# A nanobody against a bacterial four-helix bundle

A glutamate on a helix sits at the centre of this binding site, flanked by charged and hydrophobic side chains. It belongs to the target, a bacterial four-helix bundle protein, and the binder is a nanobody of 115 residues.

Target sequence: MFKFQRLNVWVKAKDYSRELFLIANRLPSSYRFSFADQLIRAGLSITNNIAEGTGRLTSLEQRNFYNMAKGSVYETVNILIVLSEEGFVKSENLDGMVDGADEISKMLTGLINRK

Starting nanobody: QVQLQESGGGLVQPGGSLRLSCAASGSVSNIFWMGWYRQPPGKQREWVATIARFGLIDYADSVKGRFAISRDNAKNTVYLQMNDLKPEDTAVYYCNADVNGELSWGQGTQVTVSS

Predicted structure:
């Protein structure tokens, strides 16, 4: 079991990203090579940067990766808001995703500010 | 390991309503989505509705507008409100859950819609 698998933030981000993938897969084909691709890439970047951060030896390197993960969280929220305005994400799902994103962002900030 | 227990099935007249419940226990923090399937007499099990961790909801076309899935996170329980029931809704209804890519199933509850 790798270090990142024991982090609550990684577990939550994994599920957050899985739901992003479900949303992306429901988009019409005309959105596939723009919003869907960007959403999938941003979602995967969250978990990738968390996992990679746990593998770094120095606190500076770890913080850099956690900060990049936080940036990717913001990117997914931006895309979700746009998709909601276009009618592809219902308001209850947007609210749930934004609440999850906020919690993940706060957990990442906590990791960045430790030690 | 997640255990699922359905309740709320029964006999109802056409046009009537029932509310199914599915309580989850065990390793519930690992649940990504919960949902309902049904098996009509002599037919294959078919998907009915799903609710994901951050609120994405989806329905089979045959039940849209008549059924509503919801979740009480404090009780780790999902509900299926079934309105305007028709004889073709007669089935054993199964709750299921996705835990890290593996499906867990309840025992099922019988719903019978008959005059």
């Amino acid at each position: 079991m790798f270090k990142f698998q024991r982090l609550n933030v990684w577990v939550k981000a994994k599920d957050y990203s899985r739901e992003l993938f479900l949303i992306a897969n429901r988009l019409p084909s005309s959105y596939r090579f723009s919003f869907a691709d960007q959403l999938i890439r941003a979602g995967l970047s969250i978990t990738n940067n968390i996992a990679e951060g746990t593998g770094r030896l120095t606190s500076l390197e770890q913080r850099n990766f956690y900060n990049m993960a936080k940036g990717s969280v913001y990117e997914t929220v931006n895309i979700l808001i746009v998709l909601s305005e276009e009618g592809f994400v219902k308001s209850e799902n947007l609210d749930g995703m934004v609440d999850g994103a906020d919690e993940i962002s706060k957990m990442l900030t906590g990791l960045i500010n430790r030690k | 390991q997640v255990q699922l227990q359905e309740s709320g099935g029964g006999l109802v007249q056409p046009g009537g309503s029932l509310r199914l419940s599915c309580a989850a226990s065990g390793s519930v923090s690992n649940i990504f989505w919960m949902g309902w399937y049904r098996q009509p007499p002599g037919k294959q099990r078919e998907w009915v509705a799903t609710i994901a961790r951050f609120g994405l909801i989806d329905y089979a076309d045959s039940v849209k507008g008549r059924f509503a899935i919801s979740r009480d996170n404090a009780k780790n329980t999902v509900y299926l409100q079934m309105n305007d029931l028709k004889p073709e809704d007669t089935a054993v209804y199964y709750c299921n859950a996705d835990v890290n890519g593996e499906l867990s199933w309840g025992q099922g509850t019988q719903v019978t819609v008959s005059s």

All structures are computed, and every change in binding reflects a prediction model's assessment of the interface, not a measurement. Residues are numbered sequentially along each chain, without an antibody numbering scheme.

At the start, the backbone of binder residues 53 to 56, in the CDR2 loop, hydrogen-bonds to that glutamate, Glu19. The binder's Phe32 (CDR1) and Phe54 pack on either side of it, while its Arg53 and Asp98 (CDR3) form salt bridges with target Asp15 and Arg18, respectively. Each variant edits the best nanobody so far, called the working design.

## Variant 1

Changing alanine 52 to valine, arginine 53 to glutamate and aspartate 58 to leucine, all in CDR2, makes predicted binding much weaker. The model cannot place this variant reliably. Glu53 would replace a salt bridge to target Asp15 with repulsion, a plausible cause. The starting nanobody remains the working design.

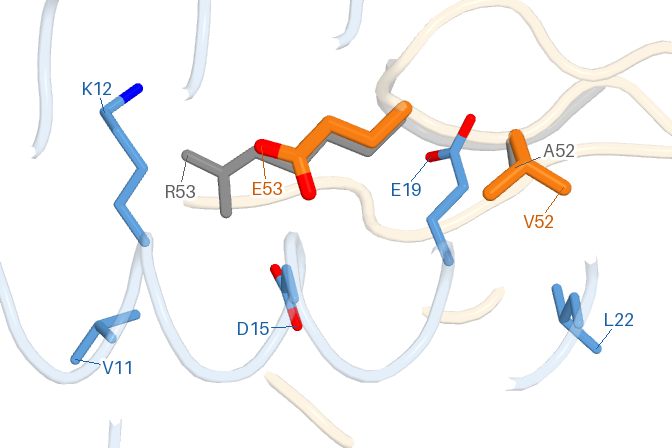
Arginine 53 to glutamate and alanine 52 to valine, overlaid on the earlier pose near target Asp15 and Glu19, with old side chains gray, new ones orange and target residues blue. The close-ups each come from a single predicted structure, whose polar contacts are dashed; the text goes by what most predictions agree on, which may be fewer bonds.

## Variant 2

With only alanine 52 to valine and aspartate 58 to leucine, predicted affinity increases. The larger Val52 keeps alanine's contact with target Glu19 and also reaches Leu22. Leu58 packs against target Arg26, which the aspartate only grazed, although binder Leu56 loses its own contact there. Added hydrophobic packing probably explains the gain, and both edits are kept. The comparison also isolates Glu53 as the damaging edit in variant 1.

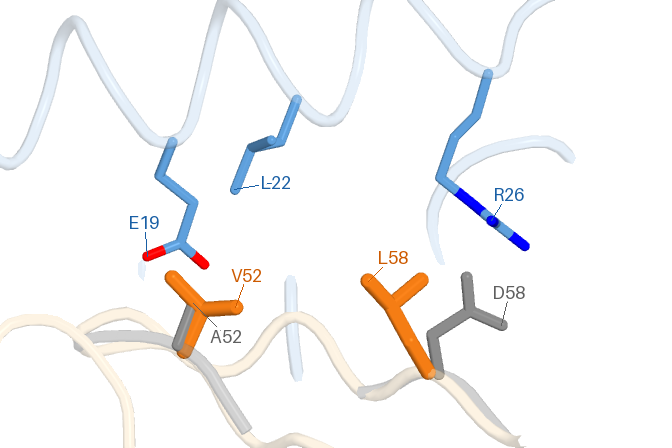
Alanine 52 to valine and aspartate 58 to leucine, with target Glu19, Leu22 and Arg26.

## Variant 3

Editing phenylalanine 32 to tyrosine, phenylalanine 54 to tyrosine, glycine 55 to serine and leucine 58 to asparagine is predicted to weaken binding greatly. No dependable pose emerges. Serine may strain the turn that grips target Glu19, and asparagine is less suited to packing along Arg26, but the four effects cannot be separated. None is carried forward.

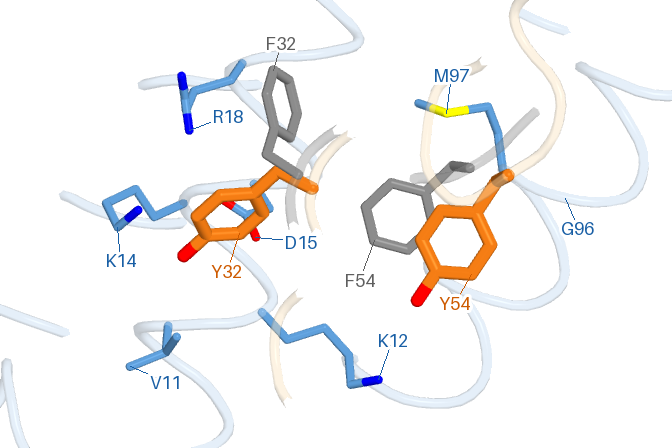
Phenylalanines 32 and 54 to tyrosine, overlaid on the earlier pose near target Asp15, Arg18 and Met97.

## Variant 4

Arginine 53 to threonine, phenylalanine 54 to histidine, glycine 55 to alanine and leucine 56 to glutamate together leave the nanobody far less likely to bind, by the model. Its placement is uncertain. Threonine cannot form the salt bridge to target Asp15, and Glu56 would bring negative charge beside Glu19, where leucine had packed. The edits are discarded.

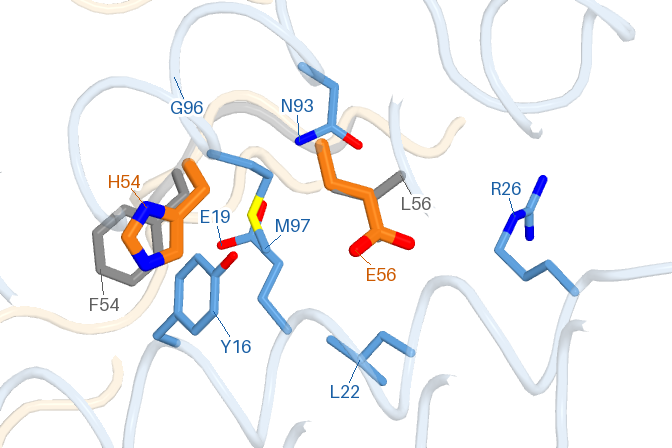
Phenylalanine 54 to histidine and leucine 56 to glutamate, overlaid on the earlier pose near target Tyr16, Glu19 and Leu22.

## Variant 5

The combination of arginine 53 to lysine, phenylalanine 54 to tyrosine and glycine 101 to aspartate is predicted to strengthen binding. Lys53 preserves the salt bridge to target Asp15 without arginine's close approach to the positive Lys12. Tyr54 retains the ring's contacts with target Asp15, Tyr16, Glu19, Met97 and Gly100, and adds Gly96.

In CDR3, where glycine made no steady contact, Asp101 pairs with target Lys14, though it also lies near the negative Asp15. Elsewhere, binder Asn30 gains a hydrogen bond to Asp15, and Leu56 loses its packing on target Asn93. Better charge matching may contribute, but no edit can take sole credit. All three enter the working design.

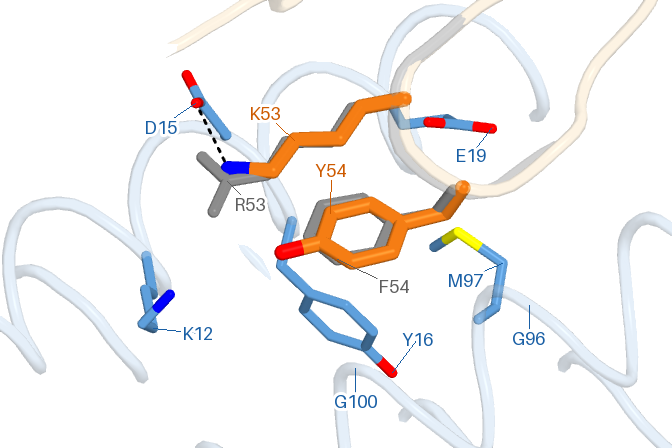
Phenylalanine 54 to tyrosine and arginine 53 to lysine, with target Lys12, Asp15, Tyr16 and Gly96.

## Variant 6

After valine 28 to isoleucine, asparagine 30 to arginine and glutamate 102 to arginine, predicted binding is essentially unchanged. In CDR1, Arg30 trades asparagine's hydrogen bond to target Asp15 for a salt bridge and packs on Val11. It also approaches the positive Lys14 and Arg18, which may cancel the benefit. Binder positions 28 and 102 make no steady contact, and the working design stays as it is.

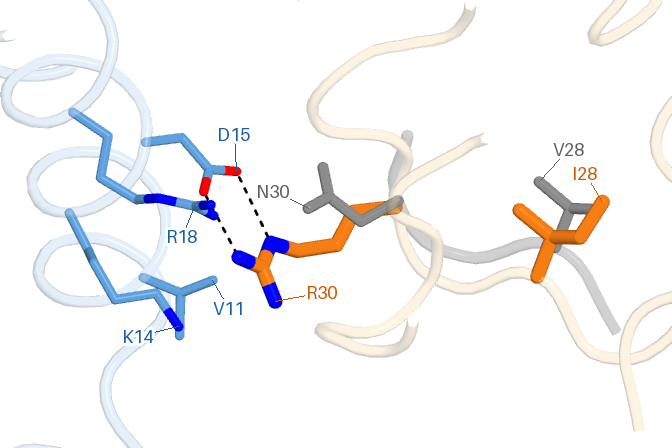
Asparagine 30 to arginine and valine 28 to isoleucine, with target Val11, Lys14, Asp15 and Arg18.

## Variant 7

Changing valine 52 to tyrosine, lysine 53 to asparagine and tyrosine 54 to serine sharply decreases predicted affinity. Without a trustworthy pose, explanations are tentative. Tyr52 may be too bulky beside target Glu19 and Leu22, Asn53 lacks a charge for Asp15, and Ser54 is too small to cover the ring's patch. The variant is set aside.

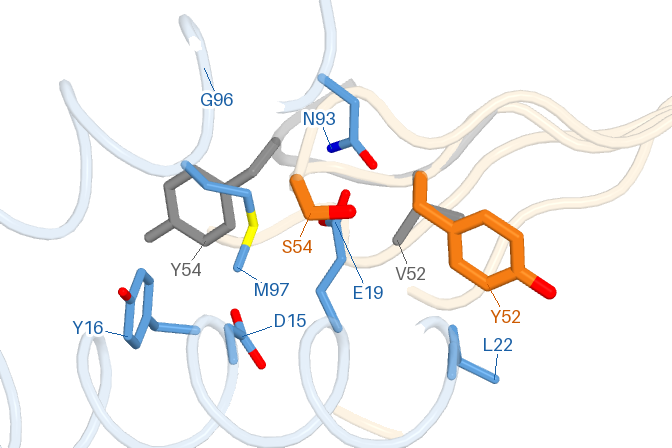
Tyrosine 54 to serine and valine 52 to tyrosine, overlaid on the earlier pose near target Tyr16, Glu19 and Leu22.

## Variant 8

Valine 52 to threonine with leucine 58 to valine is expected to hurt binding severely. Thr52 hydrogen-bonds to target Glu19 but gives up valine's packing on Glu19 and Leu22, while Val58 still touches Arg26. Binder Lys53 loses its backbone hydrogen bond to Glu19, and Leu56 no longer packs on Glu19 or Ile23. The new hydrogen bond seems to come at the expense of the loop's wider fit. Neither edit is kept.

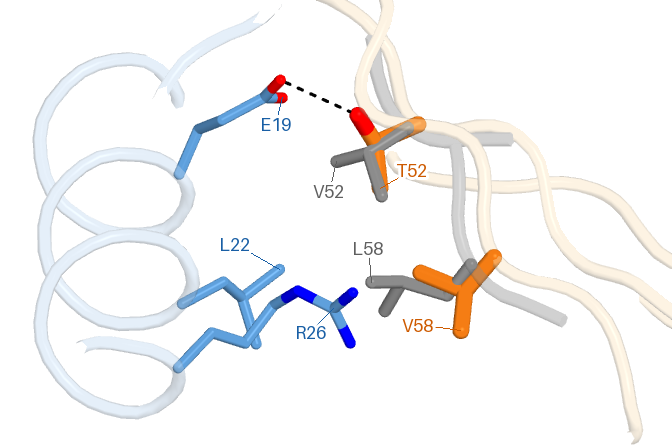
Valine 52 to threonine and leucine 58 to valine, with target Glu19, Leu22 and Arg26.

## Variant 9

With phenylalanine 32 to asparagine, tyrosine 54 to serine, glycine 55 to asparagine and leucine 56 to arginine, predicted binding is far weaker. The model settles on no clear arrangement. Both rings flanking target Glu19 are gone, as is the leucine against Leu22 and Ile23, so lost packing is a likely cause. The working design is unchanged.

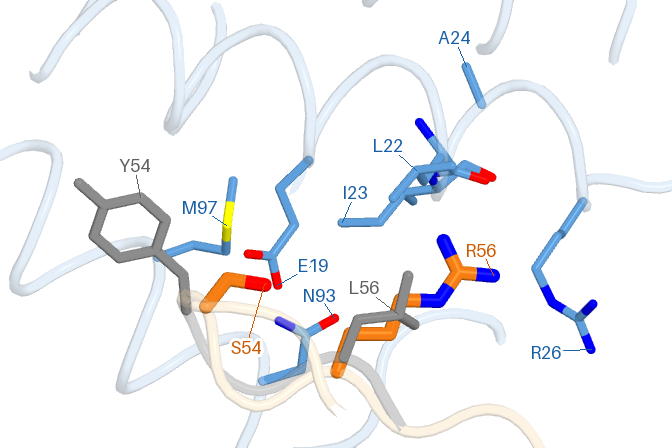
Tyrosine 54 to serine and leucine 56 to arginine, overlaid on the earlier pose near target Glu19, Ile23 and Arg26.

## Variant 10

Lysine 53 to arginine, tyrosine 54 to arginine and aspartate 98 to asparagine greatly decrease predicted affinity. No convincing complex is found. Arg53 was compatible with earlier poses, so suspicion falls on the other two: Arg54 puts a charge against target Tyr16 and Met97, and Asn98 cannot form the salt bridge to Arg18. All three are dropped.

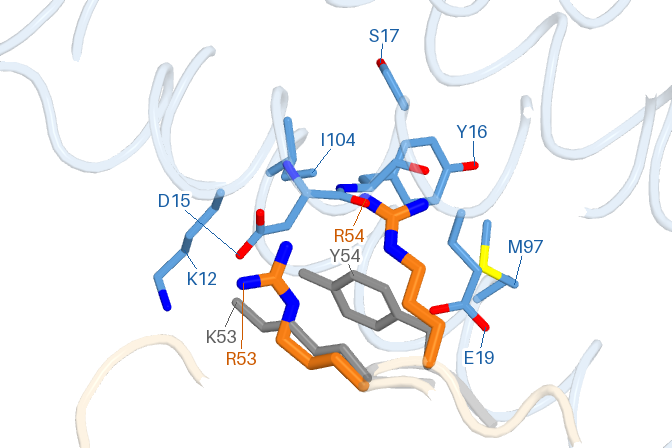
Tyrosine 54 and lysine 53 to arginine, overlaid on the earlier pose near target Asp15, Tyr16 and Met97.

## Variant 11

Editing phenylalanine 32 to tyrosine, glycine 55 to aspartate and leucine 58 to glutamine makes the nanobody much less likely to bind, by the model. The pose is unresolved. Asp55 would place an acid beside target Glu19, Gln58 makes the Arg26 contact more polar, and Tyr32 may lack room for its hydroxyl. As in variant 3, these positions change together and blame cannot be assigned. None is retained.

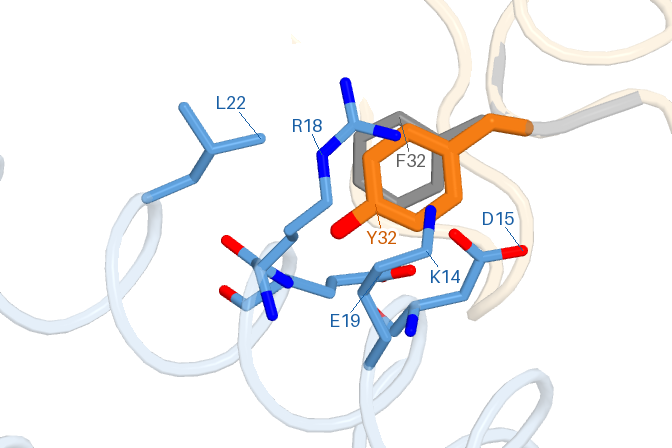
Phenylalanine 32 to tyrosine, overlaid on the earlier pose near target Asp15, Arg18 and Leu22.

## Variant 12

Asparagine 30 to aspartate, tyrosine 54 to glycine and aspartate 98 to lysine are together predicted to weaken binding drastically. The model offers no firm placement. In the previous geometry, Asp30 would repel target Asp15 and Lys98 would repel Arg18, while Gly54 would leave the ring's patch empty. The working design stands.

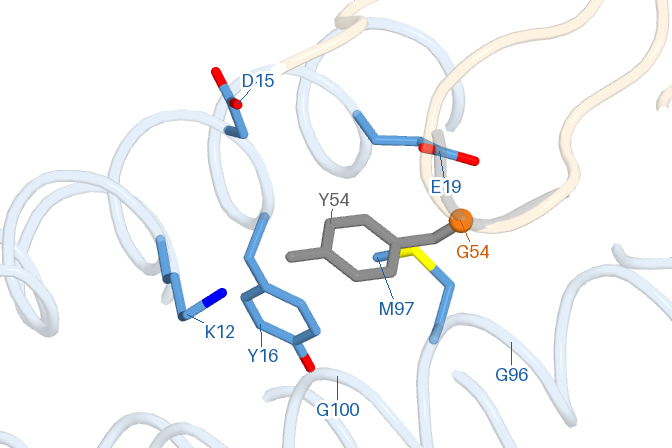
Tyrosine 54 to glycine, overlaid on the earlier pose near target Tyr16, Gly96 and Met97.

## Variant 13

With serine 29 to threonine, asparagine 30 to arginine, tryptophan 33 to tyrosine and glutamate 102 to arginine, predicted binding is stronger. Arg30 again packs on target Val11 and forms a salt bridge with Asp15, this time staying near Lys14 but clear of Arg18. Binder Leu56 regains its contact with target Asn93.

The other edited positions make no steady contact. Since variant 6 carried both arginines without a gain, Thr29 or Tyr33 may help indirectly by shaping CDR1, though the contacts do not settle this. All four edits are carried forward.

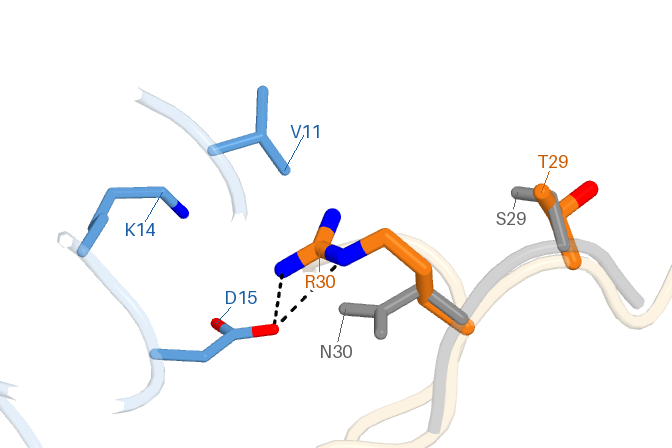
Asparagine 30 to arginine and serine 29 to threonine, with target Val11, Lys14 and Asp15.

## Variant 14

Changing arginine 30 to histidine, tyrosine 54 to serine, leucine 56 to phenylalanine and aspartate 101 to asparagine is expected to hurt binding badly. The pose becomes unreliable. The charges that paired with target Asp15 and Lys14 are removed along with the ring at 54, and Phe56 may crowd Ile23. The edits are not adopted.

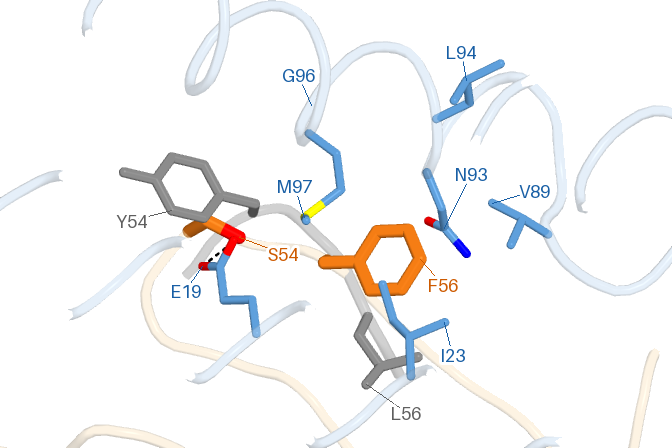
Tyrosine 54 to serine and leucine 56 to phenylalanine, with target Glu19, Ile23 and Met97.

## Variant 15

For phenylalanine 32 to arginine with valine 52 to isoleucine, predicted affinity decreases steeply. The model cannot position the binder with confidence. Both original residues pack on target Glu19 and Leu22. Arg32 would bring positive charge beside Arg18, and even isoleucine's extra carbon might crowd the loop. Both edits are dropped.

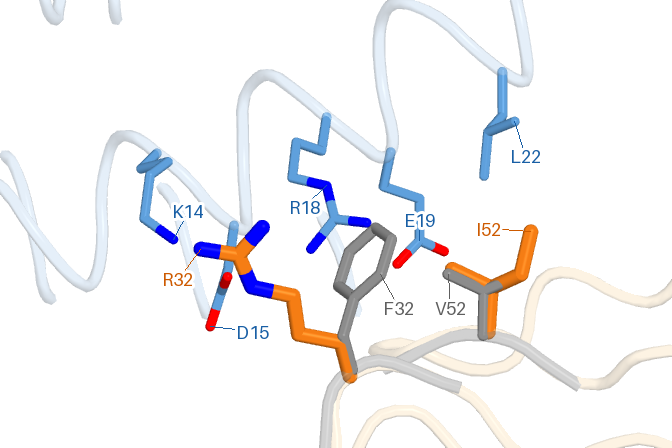
Phenylalanine 32 to arginine and valine 52 to isoleucine, overlaid on the earlier pose near target Arg18, Glu19 and Leu22.

## Variant 16

Phenylalanine 32 to leucine, leucine 58 to valine and aspartate 101 to proline give much weaker predicted binding. Again no pose is secure. The smaller side chains may cover target Leu22 and Arg26 less well, while proline removes the salt bridge to Lys14 and constrains CDR3. The working design is retained.

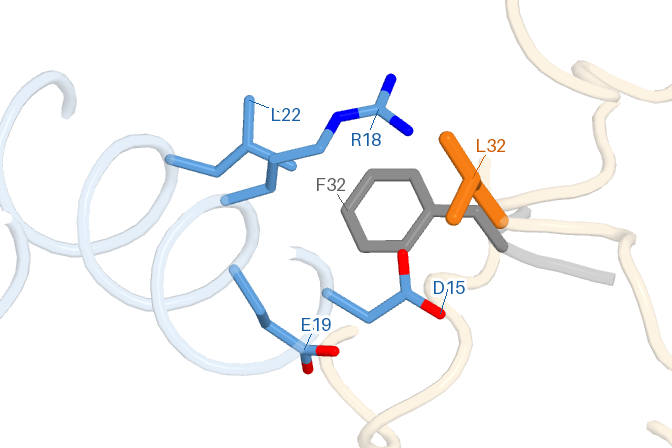
Phenylalanine 32 to leucine, overlaid on the earlier pose near target Asp15, Arg18 and Leu22.

## Variant 17

After arginine 30 to serine, tyrosine 54 to phenylalanine and aspartate 101 to glycine, predicted binding is weaker. Phe54 makes all of tyrosine's contacts. Ser30 only hydrogen-bonds to target Asp15, Gly101 makes no steady contact, and binder Leu56 loses its packing on target Ile23. The two missing salt bridges therefore seem a likelier cause than the missing hydroxyl. The variant is not kept.

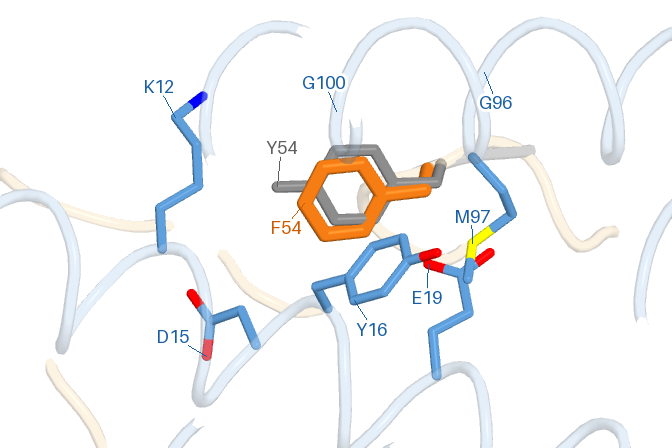
Tyrosine 54 to phenylalanine, with target Tyr16, Glu19, Gly96 and Met97.

## Variant 18

Arginine 30 to serine with lysine 53 to glutamate leaves the nanobody far less likely to bind, by the model. It adopts a different pose, in which Ser30 has no steady partner and Glu53 just brushes target Asn48. Both salt bridges to target Asp15 are lost. Ser30 was compatible with the usual pose in variant 17, so the charge reversal is probably the main cause, echoing variant 1. Neither edit is kept.

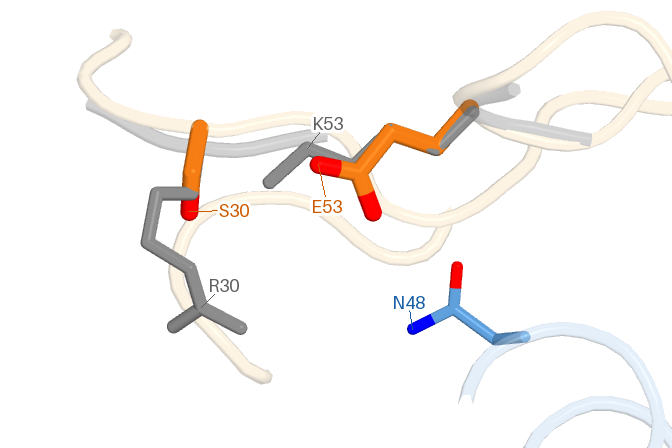
Arginine 30 to serine and lysine 53 to glutamate near target Asn48, with the old binder laid onto the new pose.

## What this target wants from a binder

The best design is variant 13, which also carries the edits of variants 2 and 5. Its modelled interface is confident, and its predicted binding is much stronger than at the start.

Final nanobody: QVQLQESGGGLVQPGGSLRLSCAASGSVTRIFYMGWYRQPPGKQREWVATIVKYGLILYADSVKGRFAISRDNAKNTVYLQMNDLKPEDTAVYYCNADVNDRLSWGQGTQVTVSS

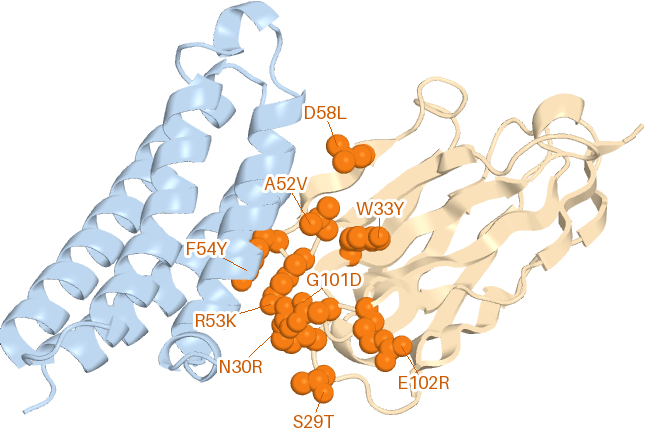
The final complex, with the target pale blue, the binder pale orange and side chains that differ from the start as orange spheres.

The predictions favor a CDR2 backbone that grips target Glu19, with glycine at binder position 55 and hydrophobic packing around it. That packing comes from Phe32 and Val52 against target Glu19 and Leu22, Leu56 against Leu22 and Ile23, and Leu58 against Arg26. Position 54 suits an aromatic ring, tyrosine or phenylalanine, lying on target Tyr16 and Met97.

Around this core, the predictions favor complementary charges: a positive residue at binder position 53 for target Asp15, supported by Arg30, and aspartates at 98 and 101 for target Arg18 and Lys14. The clearest thing to avoid is glutamate at 53. Less certainly, because those edits came in groups, the model disfavors losing the aromatic ring at 32 or 54, replacing Gly55, or putting polar side chains at 52, 56 and 58.